Q: A lone histidine sits among the largely hydrophobic strands of a site on a bacterial DUF4382 domain-containing protein. What suits an antibody Fv to this surface?

The target sequence is: MHLDFAVVSDYALVDQAGKISVLGIFQHIWVQQFPAMHPRLHLVLRLKGKRTEIGEHGVQIHLADEQGIEILGGSGQVSFAEPPAGVVDIEAAAILVFDVPFPHPGLYRFQITIDGEEKATVPITVSQVPAGGGGGGGREQQTPLN

The starting Fv is: VH: EVQLQQSGPELVQPGASVKISCKTSGYTLTVYAMHWVKQSHGKSLEWIGGIYYFVVLTSYKQSFKDKATLTVDKSSSTAYMELNSLTSEDSAVYYCATTSMEYWGQGTLVTVSA VL: DILLTQSPAILSVSPGERVSFSCRASQSIYMLLHWFQQRINGSPRLLIEYASNLASGIPSRFSGSGSGTDFTLTINSVESEDIADYYCQQKMIFPMTFGSGTKLEIK

Structure prediction before any mutation:
Amino acid sequence: MHLDFAVVSDYALVDQAGKISVLGIFQHIWVQQFPAMHPRLHLVLRLKGKRTEIGEHGVQIHLADEQGIEILGGSGQVSFAEPPAGVVDIEAAAILVFDVPFPHPGLYRFQITIDGEEKATVPITVSQVPAGGGGGGGREQQTPLN
Amino acid sequence: EVQLQQSGPELVQPGASVKISCKTSGYTLTVYAMHWVKQSHGKSLEWIGGIYYFVVLTSYKQSFKDKATLTVDKSSSTAYMELNSLTSEDSAVYYCATTSMEYWGQGTLVTVSA
Amino acid sequence: DILLTQSPAILSVSPGERVSFSCRASQSIYMLLHWFQQRINGSPRLLIEYASNLASGIPSRFSGSGSGTDFTLTINSVESEDIADYYCQQKMIFPMTFGSGTKLEIK
Repeated sequence: MHLDFAVVSDYALVDQAGKISVLGIFQHIWVQQFPAMHPRLHLVLRLKGKRTEIGEHGVQIHLADEQGIEILGGSGQVSFAEPPAGVVDIEAAAILVFDVPFPHPGLYRFQITIDGEEKATVPITVSQVPAGGGGGGGREQQTPLN
Repeated sequence: EVQLQQSGPELVQPGASVKISCKTSGYTLTVYAMHWVKQSHGKSLEWIGGIYYFVVLTSYKQSFKDKATLTVDKSSSTAYMELNSLTSEDSAVYYCATTSMEYWGQGTLVTVSA
Repeated sequence: DILLTQSPAILSVSPGERVSFSCRASQSIYMLLHWFQQRINGSPRLLIEYASNLASGIPSRFSGSGSGTDFTLTINSVESEDIADYYCQQKMIFPMTFGSGTKLEIK
């Protein structure tokens, strides 16, 4: 089993036909000050496997800073149902939404583990906007749209 | 408007199972997960687990891992929670709620008779 | 698990008084604390998200403050319709957890 892709984005959805739409993929966030927060950060995963992998699989997701300090994390299970006759591969998509604190500037990484094996690392760089603007009027790149 | 409508109250015997439904309407394409919460009479709220609506990914609080089973039916936009091996400690109001917890079902009272 | 400790268990006030509810987290949750109101026989109602942001449709007499481990919900002038239980909640670290609640009574 492997991840076909893993991205962070502003928004995502799965339509009634089962197709994924991902809007505003990013790897960099600009904030006015620290500590900062990014509400509703989307982590979008596409999982692929073989028919022999039908059933439940353990999933662990952890976000850590460049020092390895965990910011958030969670675990769960992904269930793959039997695919239609003649389909050799199984697919699943997950849209995970997190309210993410960023205590300091630097590089953060989502680490995605499936069945005890690391399958992907998704980087996010968080930077403070340059000092600008006096009273009430700084330039800012806020959190991406949600 | 997102609306969550739960199935009605249940009176059940010890050792039985119960399956509670939570039908979503309105912004169903934007509901990523359904969460389930237990509230025993006069007590606080306790998270049971969550299930992602369009992919079967589940996460449970450890104490409910063997008690509750979360499922979804995509065609009817309905989430379900099954509680097994019921005891008097399972008597409570059970709620479904969206990921933001801005939208809650009306609650389903489960009473396990002595 | 993150423990949320609410105090006091019961607040008893007169109409028009200012009241404050306390919530303390067992570790830093930054500003990622949420407040709920639950009237008798009602479902929980989101009041405040992210420590200080009023949810849609919530009266301006409600406000929230705090960060890190110490958080406060305040009603500037209590009204009779505010009789309810109040809960704090975090969903940053799973399992998500709720405080034990504070009951507001009107004298």

A: Every structure and binding effect here comes from prediction, and none is an experimental finding. H: and L: mark the binder's heavy and light chains, each numbered sequentially; target residues, like that histidine, H42, have no prefix. Each candidate is built on and compared with the running best, initially the starting Fv.

Q: H:F54 in CDR-H2 rests against V14. What does H:F54Y do?

A: The modelled interaction hardly changes, so phenylalanine stays. Tyrosine also meets V14, and its hydroxyl apparently adds little.

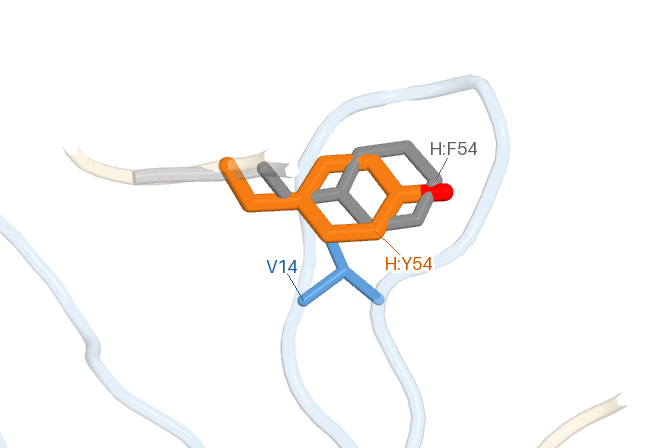
H:F54Y beside V14, with the old side chain gray, the new one orange and the target blue. Each close-up shows one of several predicted models, with close polar atoms joined by dashes; the discussion ignores those that don't recur across predictions.

Q: H:Y32 in CDR-H1 touches A12, H42, I95 and V97, hydrogen bonding to H42 and the A12 backbone. L:Y30 in CDR-L1 lies against P101 and P103. What about H:Y32M with L:Y30F?

A: This candidate is expected to be a weaker binder and is dropped. Phenylalanine keeps both prolines, while methionine finds no stable contact. That suggests H:Y32M is responsible, though neither mutation is tested alone.

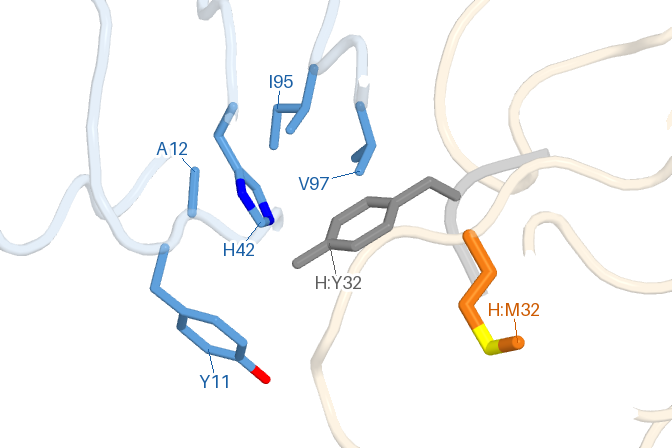
H:Y32M with target residues A12, H42, I95 and V97.

Q: H:V55 in CDR-H2 sits against A92, A93 and A94. How does H:V55L fare?

A: The calculation shows no clear preference, so valine remains. Leucine only grazes S79. H:L57 gains contact with L96 while H:Y32 loses its bond to H42, changes that may cancel.

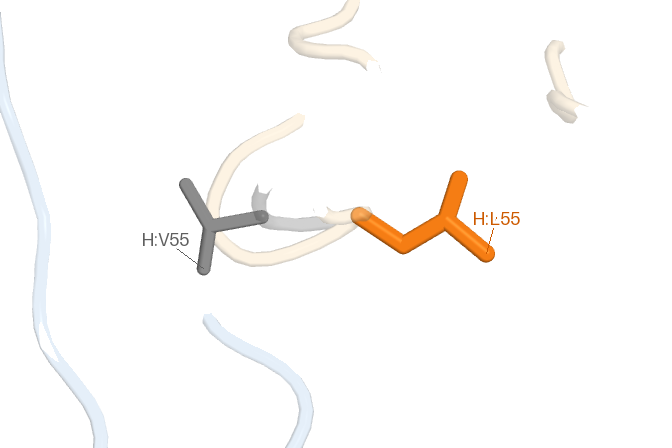
H:V55L, with the old binder overlaid on the new pose.

Q: Nearby, H:L57 brushes Q77, V78 and L96. What about H:L57V?

A: The modelled interaction gets weaker, and leucine is kept. Valine settles against V78, but H:Y32 loses both its packing and its bond with H42. The shorter side chain may reach too little of this surface.

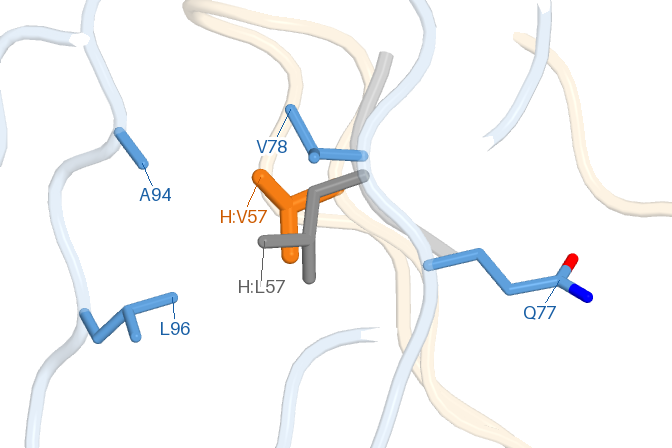
H:L57V with target residues Q77, V78, A94 and L96.

Q: What does L:Y30L do to the tyrosine's hold on P101 and P103?

A: It is strongly disfavored by the calculation and discarded. No reliable binding arrangement emerges, so contacts cannot explain it. Aromatic rings often stack well on prolines, which leucine may fail to mimic.

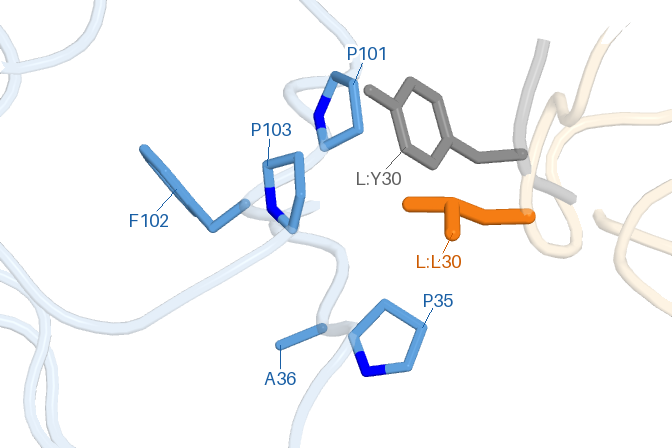
L:Y30L with target residues P35, P101 and P103.

Q: H:S100 in CDR-H3 has no consistent contact. What happens with H:S100Y?

A: The modelled interaction gets stronger, making this the running best. Tyrosine reaches R40 and V97, probably filling space that serine leaves empty. The gain comes despite H:Y32 losing its A12 backbone bond and its packing against H42.

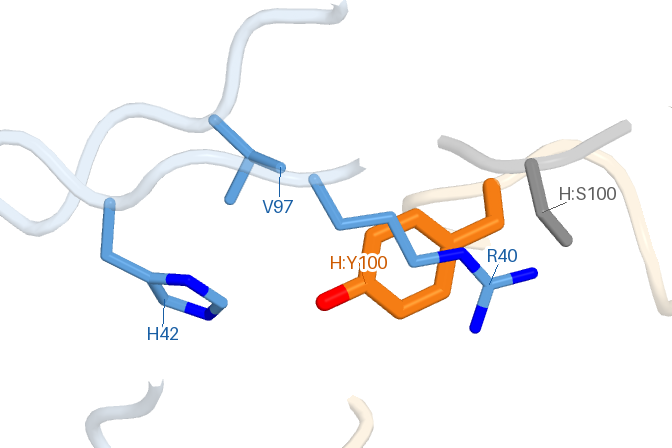
H:S100Y with target residues R40, H42 and V97.

Q: H:L29 in CDR-H1 touches D15, and L:Y30 touches P101 and P103. How about H:L29K with L:Y30R?

A: The pair is computed to be highly unfavorable and is rejected. The pose is too uncertain to read contacts from. Flexible, charged side chains may replace the original packing poorly, but the blame cannot be divided.

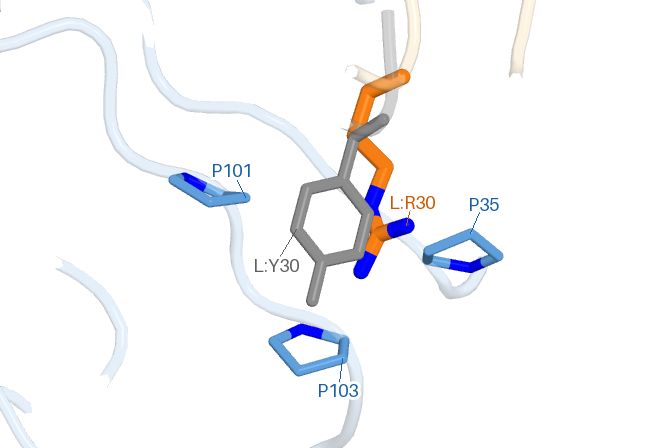
L:Y30R with target residues P35, P101 and P103.

Q: H:V56 in CDR-H2 leans on S79, and their backbones share a hydrogen bond. What does H:V56Q change?

A: Predicted binding is much the same, so valine stays. Glutamine loses the packing but keeps the bond, suggesting that the backbone matters more here.

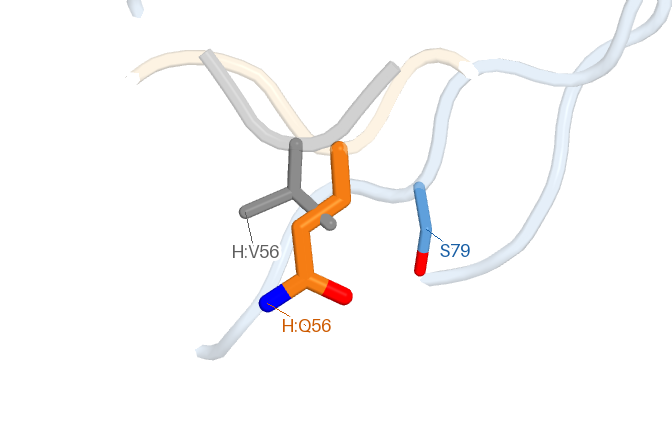
H:V56Q with target residue S79.

Q: L:I93 in CDR-L3 just reaches I71. And L:I93L?

A: It is computed to be roughly neutral and is not adopted. Leucine lies against L72 instead, perhaps an even trade between hydrophobic neighbors.

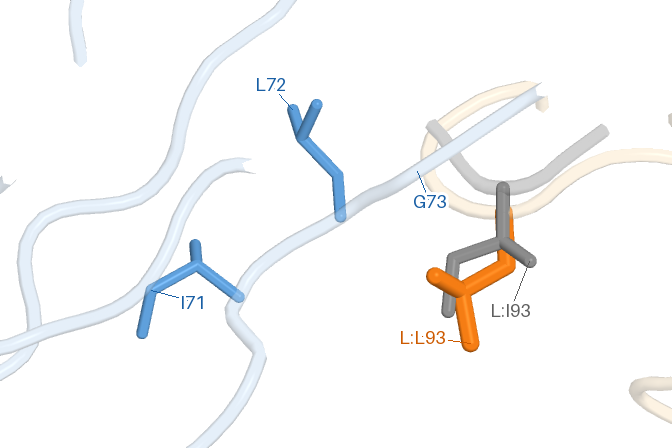
L:I93L with target residues I71, L72 and G73.

Q: L:Y50 in CDR-L2 contacts M37, P39 and D99, hydrogen bonding to D99, while H:V56 pairs with S79. What follows from H:V56N with L:Y50M?

A: A weaker binder is expected, so neither is kept. Methionine retains only P39 and has no hydroxyl for D99. Asparagine loses the backbone bond and merely skims Q77, V78 and S79. Either loss could outweigh the contacts H:L57 gains with V59 and Q77.

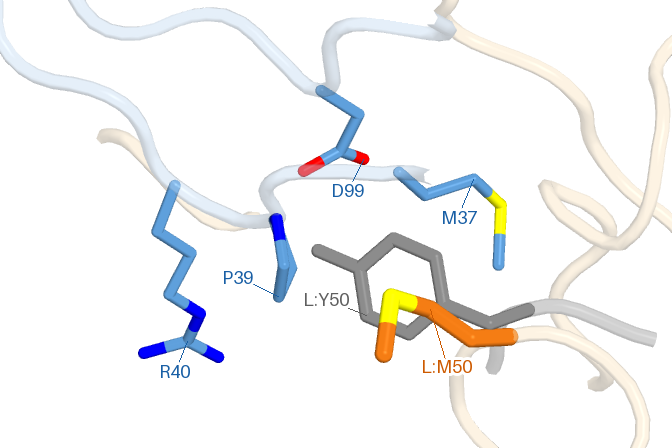
L:Y50M with target residues M37, P39, R40 and D99.

Q: H:V55 lies along A92 to A94, and L:M96 in CDR-L3 has no lasting target contact. What about H:V55A with L:M96P?

A: The calculation favors the pair, and both join the running best. Alanine touches A94 and forms a backbone-to-backbone hydrogen bond with A93, perhaps because its small size allows a closer approach. Proline makes no stable contact but may shape its loop, where L:F94 now meets G74. Neither mutation can be credited alone.

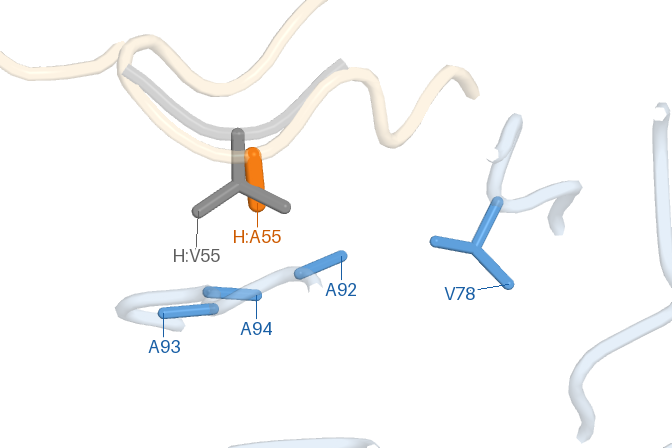
H:V55A with target residues V78, A92, A93 and A94.

Q: H:L57 still only brushes Q77, V78 and L96. How does H:L57F fare?

A: This candidate is expected to be a stronger binder and becomes the running best. The ring fits against V59, G76, Q77 and L96. Glycine's missing side chain probably leaves a hollow that phenylalanine fills better than leucine or valine.

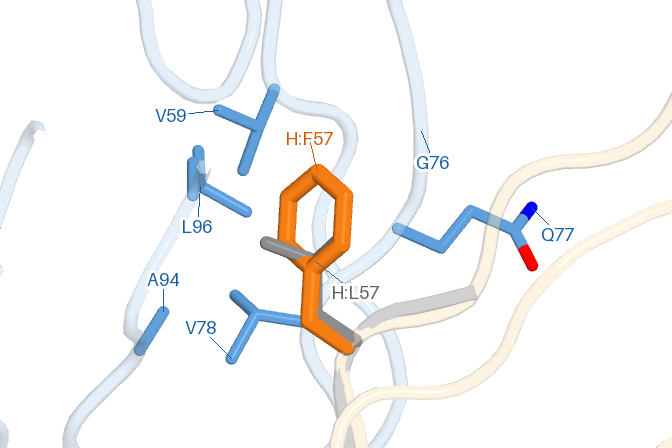
H:L57F with target residues V59, G76, Q77 and L96.

Q: L:F94 in CDR-L3 rests on G74. What does L:F94L do?

A: It is computed to be unfavorable, so phenylalanine remains. Leucine only grazes G73 and G74, and H:Y32 loses a contact with V14. A flat ring likely covers the exposed glycine backbone better than a branched side chain.

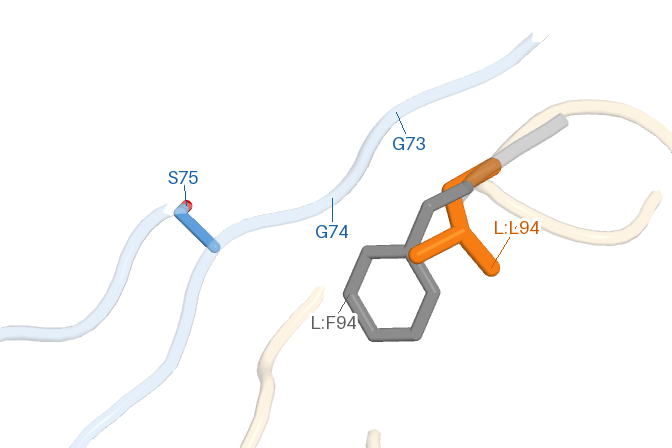
L:F94L with target residues G73, G74 and S75.

Q: In CDR-H2, H:Y52 touches L96, and H:F54 touches V14 and G18. What about H:Y52K with H:F54G?

A: The modelled interaction gets much weaker, and both are dropped. Lysine contacts I95 and bonds to its backbone, while glycine holds nothing steadily. H:V31 gains L13, but H:L29 loses its backbone bond with V14, and H:Y32 loses its V14 contact and H42 bond. Removing the two rings seems to unsettle CDR-H1 too.

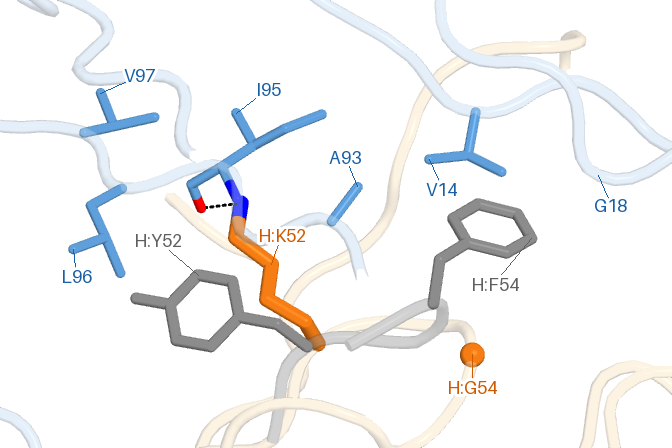
H:Y52K and H:F54G with target residues V14, G18, I95 and L96.

Q: And H:Y52K alone, replacing just the ring against L96?

A: This too is strongly disfavored by the calculation and set aside. Lysine again engages I95, and the same CDR-H1 contacts vanish, even as H:F54 gains D15 and Q16. H:Y52K thus suffices for a large predicted loss, probably because a charged chain suits this hydrophobic patch poorly.

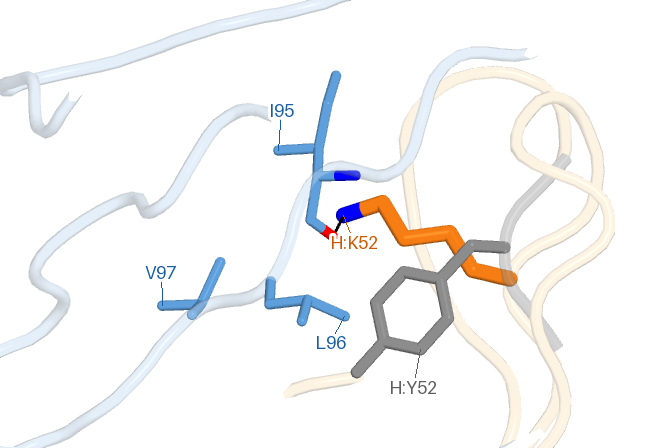
H:Y52K with target residues I95, L96 and V97.

Q: H:V31 in CDR-H1 has no regular contact, and L:F94 covers G74. What comes of H:V31N with L:F94L?

A: The modelled interaction gets weaker, leaving the running best unchanged. Asparagine meets L13 and bonds to the V14 backbone, but H:L29 loses its own bond there, and H:Y32 loses its V14 contact and H42 bond. Leucine skims G73 to S75. Since L:F94L is disfavored alone, the effect of H:V31N remains unclear.

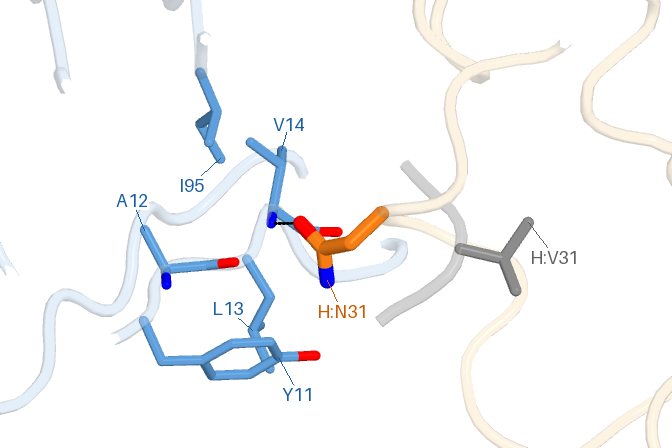
H:V31N with target residues A12, L13, V14 and I95.

Q: Which design is the best overall?

A: The one carrying H:V55A, H:L57F, H:S100Y and L:M96P. It is expected to be a much stronger binder than the start, and its interface is confidently predicted.

Its sequence is: VH: EVQLQQSGPELVQPGASVKISCKTSGYTLTVYAMHWVKQSHGKSLEWIGGIYYFAVFTSYKQSFKDKATLTVDKSSSTAYMELNSLTSEDSAVYYCATTYMEYWGQGTLVTVSA VL: DILLTQSPAILSVSPGERVSFSCRASQSIYMLLHWFQQRINGSPRLLIEYASNLASGIPSRFSGSGSGTDFTLTINSVESEDIADYYCQQKMIFPPTFGSGTKLEIK

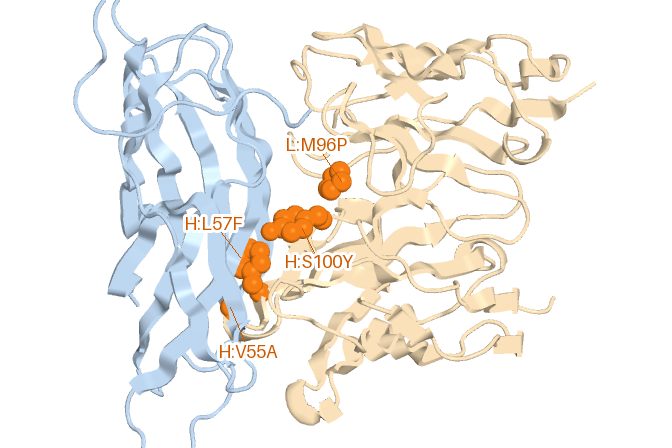
The final complex, with the target pale blue, the binder pale orange and the mutated side chains as orange spheres.

Q: What does this target want from a binder?

A: The predictions favor aromatic rings across its strands. H:Y32 and H:Y100 both touch V97 and hydrogen bond to H42 in the final model, H:Y52 and H:F57 cover L96, and L:F94 lies over G74. L:Y30 faces prolines, while L:Y50 combines packing with a bond to D99.

They also favor keeping backbone bonds, such as H:L29 with V14 and H:T58 with Q77, and a small H:A55 paired with L:P96. A salt bridge from L:E49 to R40 is present but untested. H:F54, H:V56 and L:I93 each tolerate a substitution without gain. The calculation argues against shortening H:L57 to valine and against trading interface rings for aliphatic or charged side chains: every candidate that does so is predicted to bind more weakly.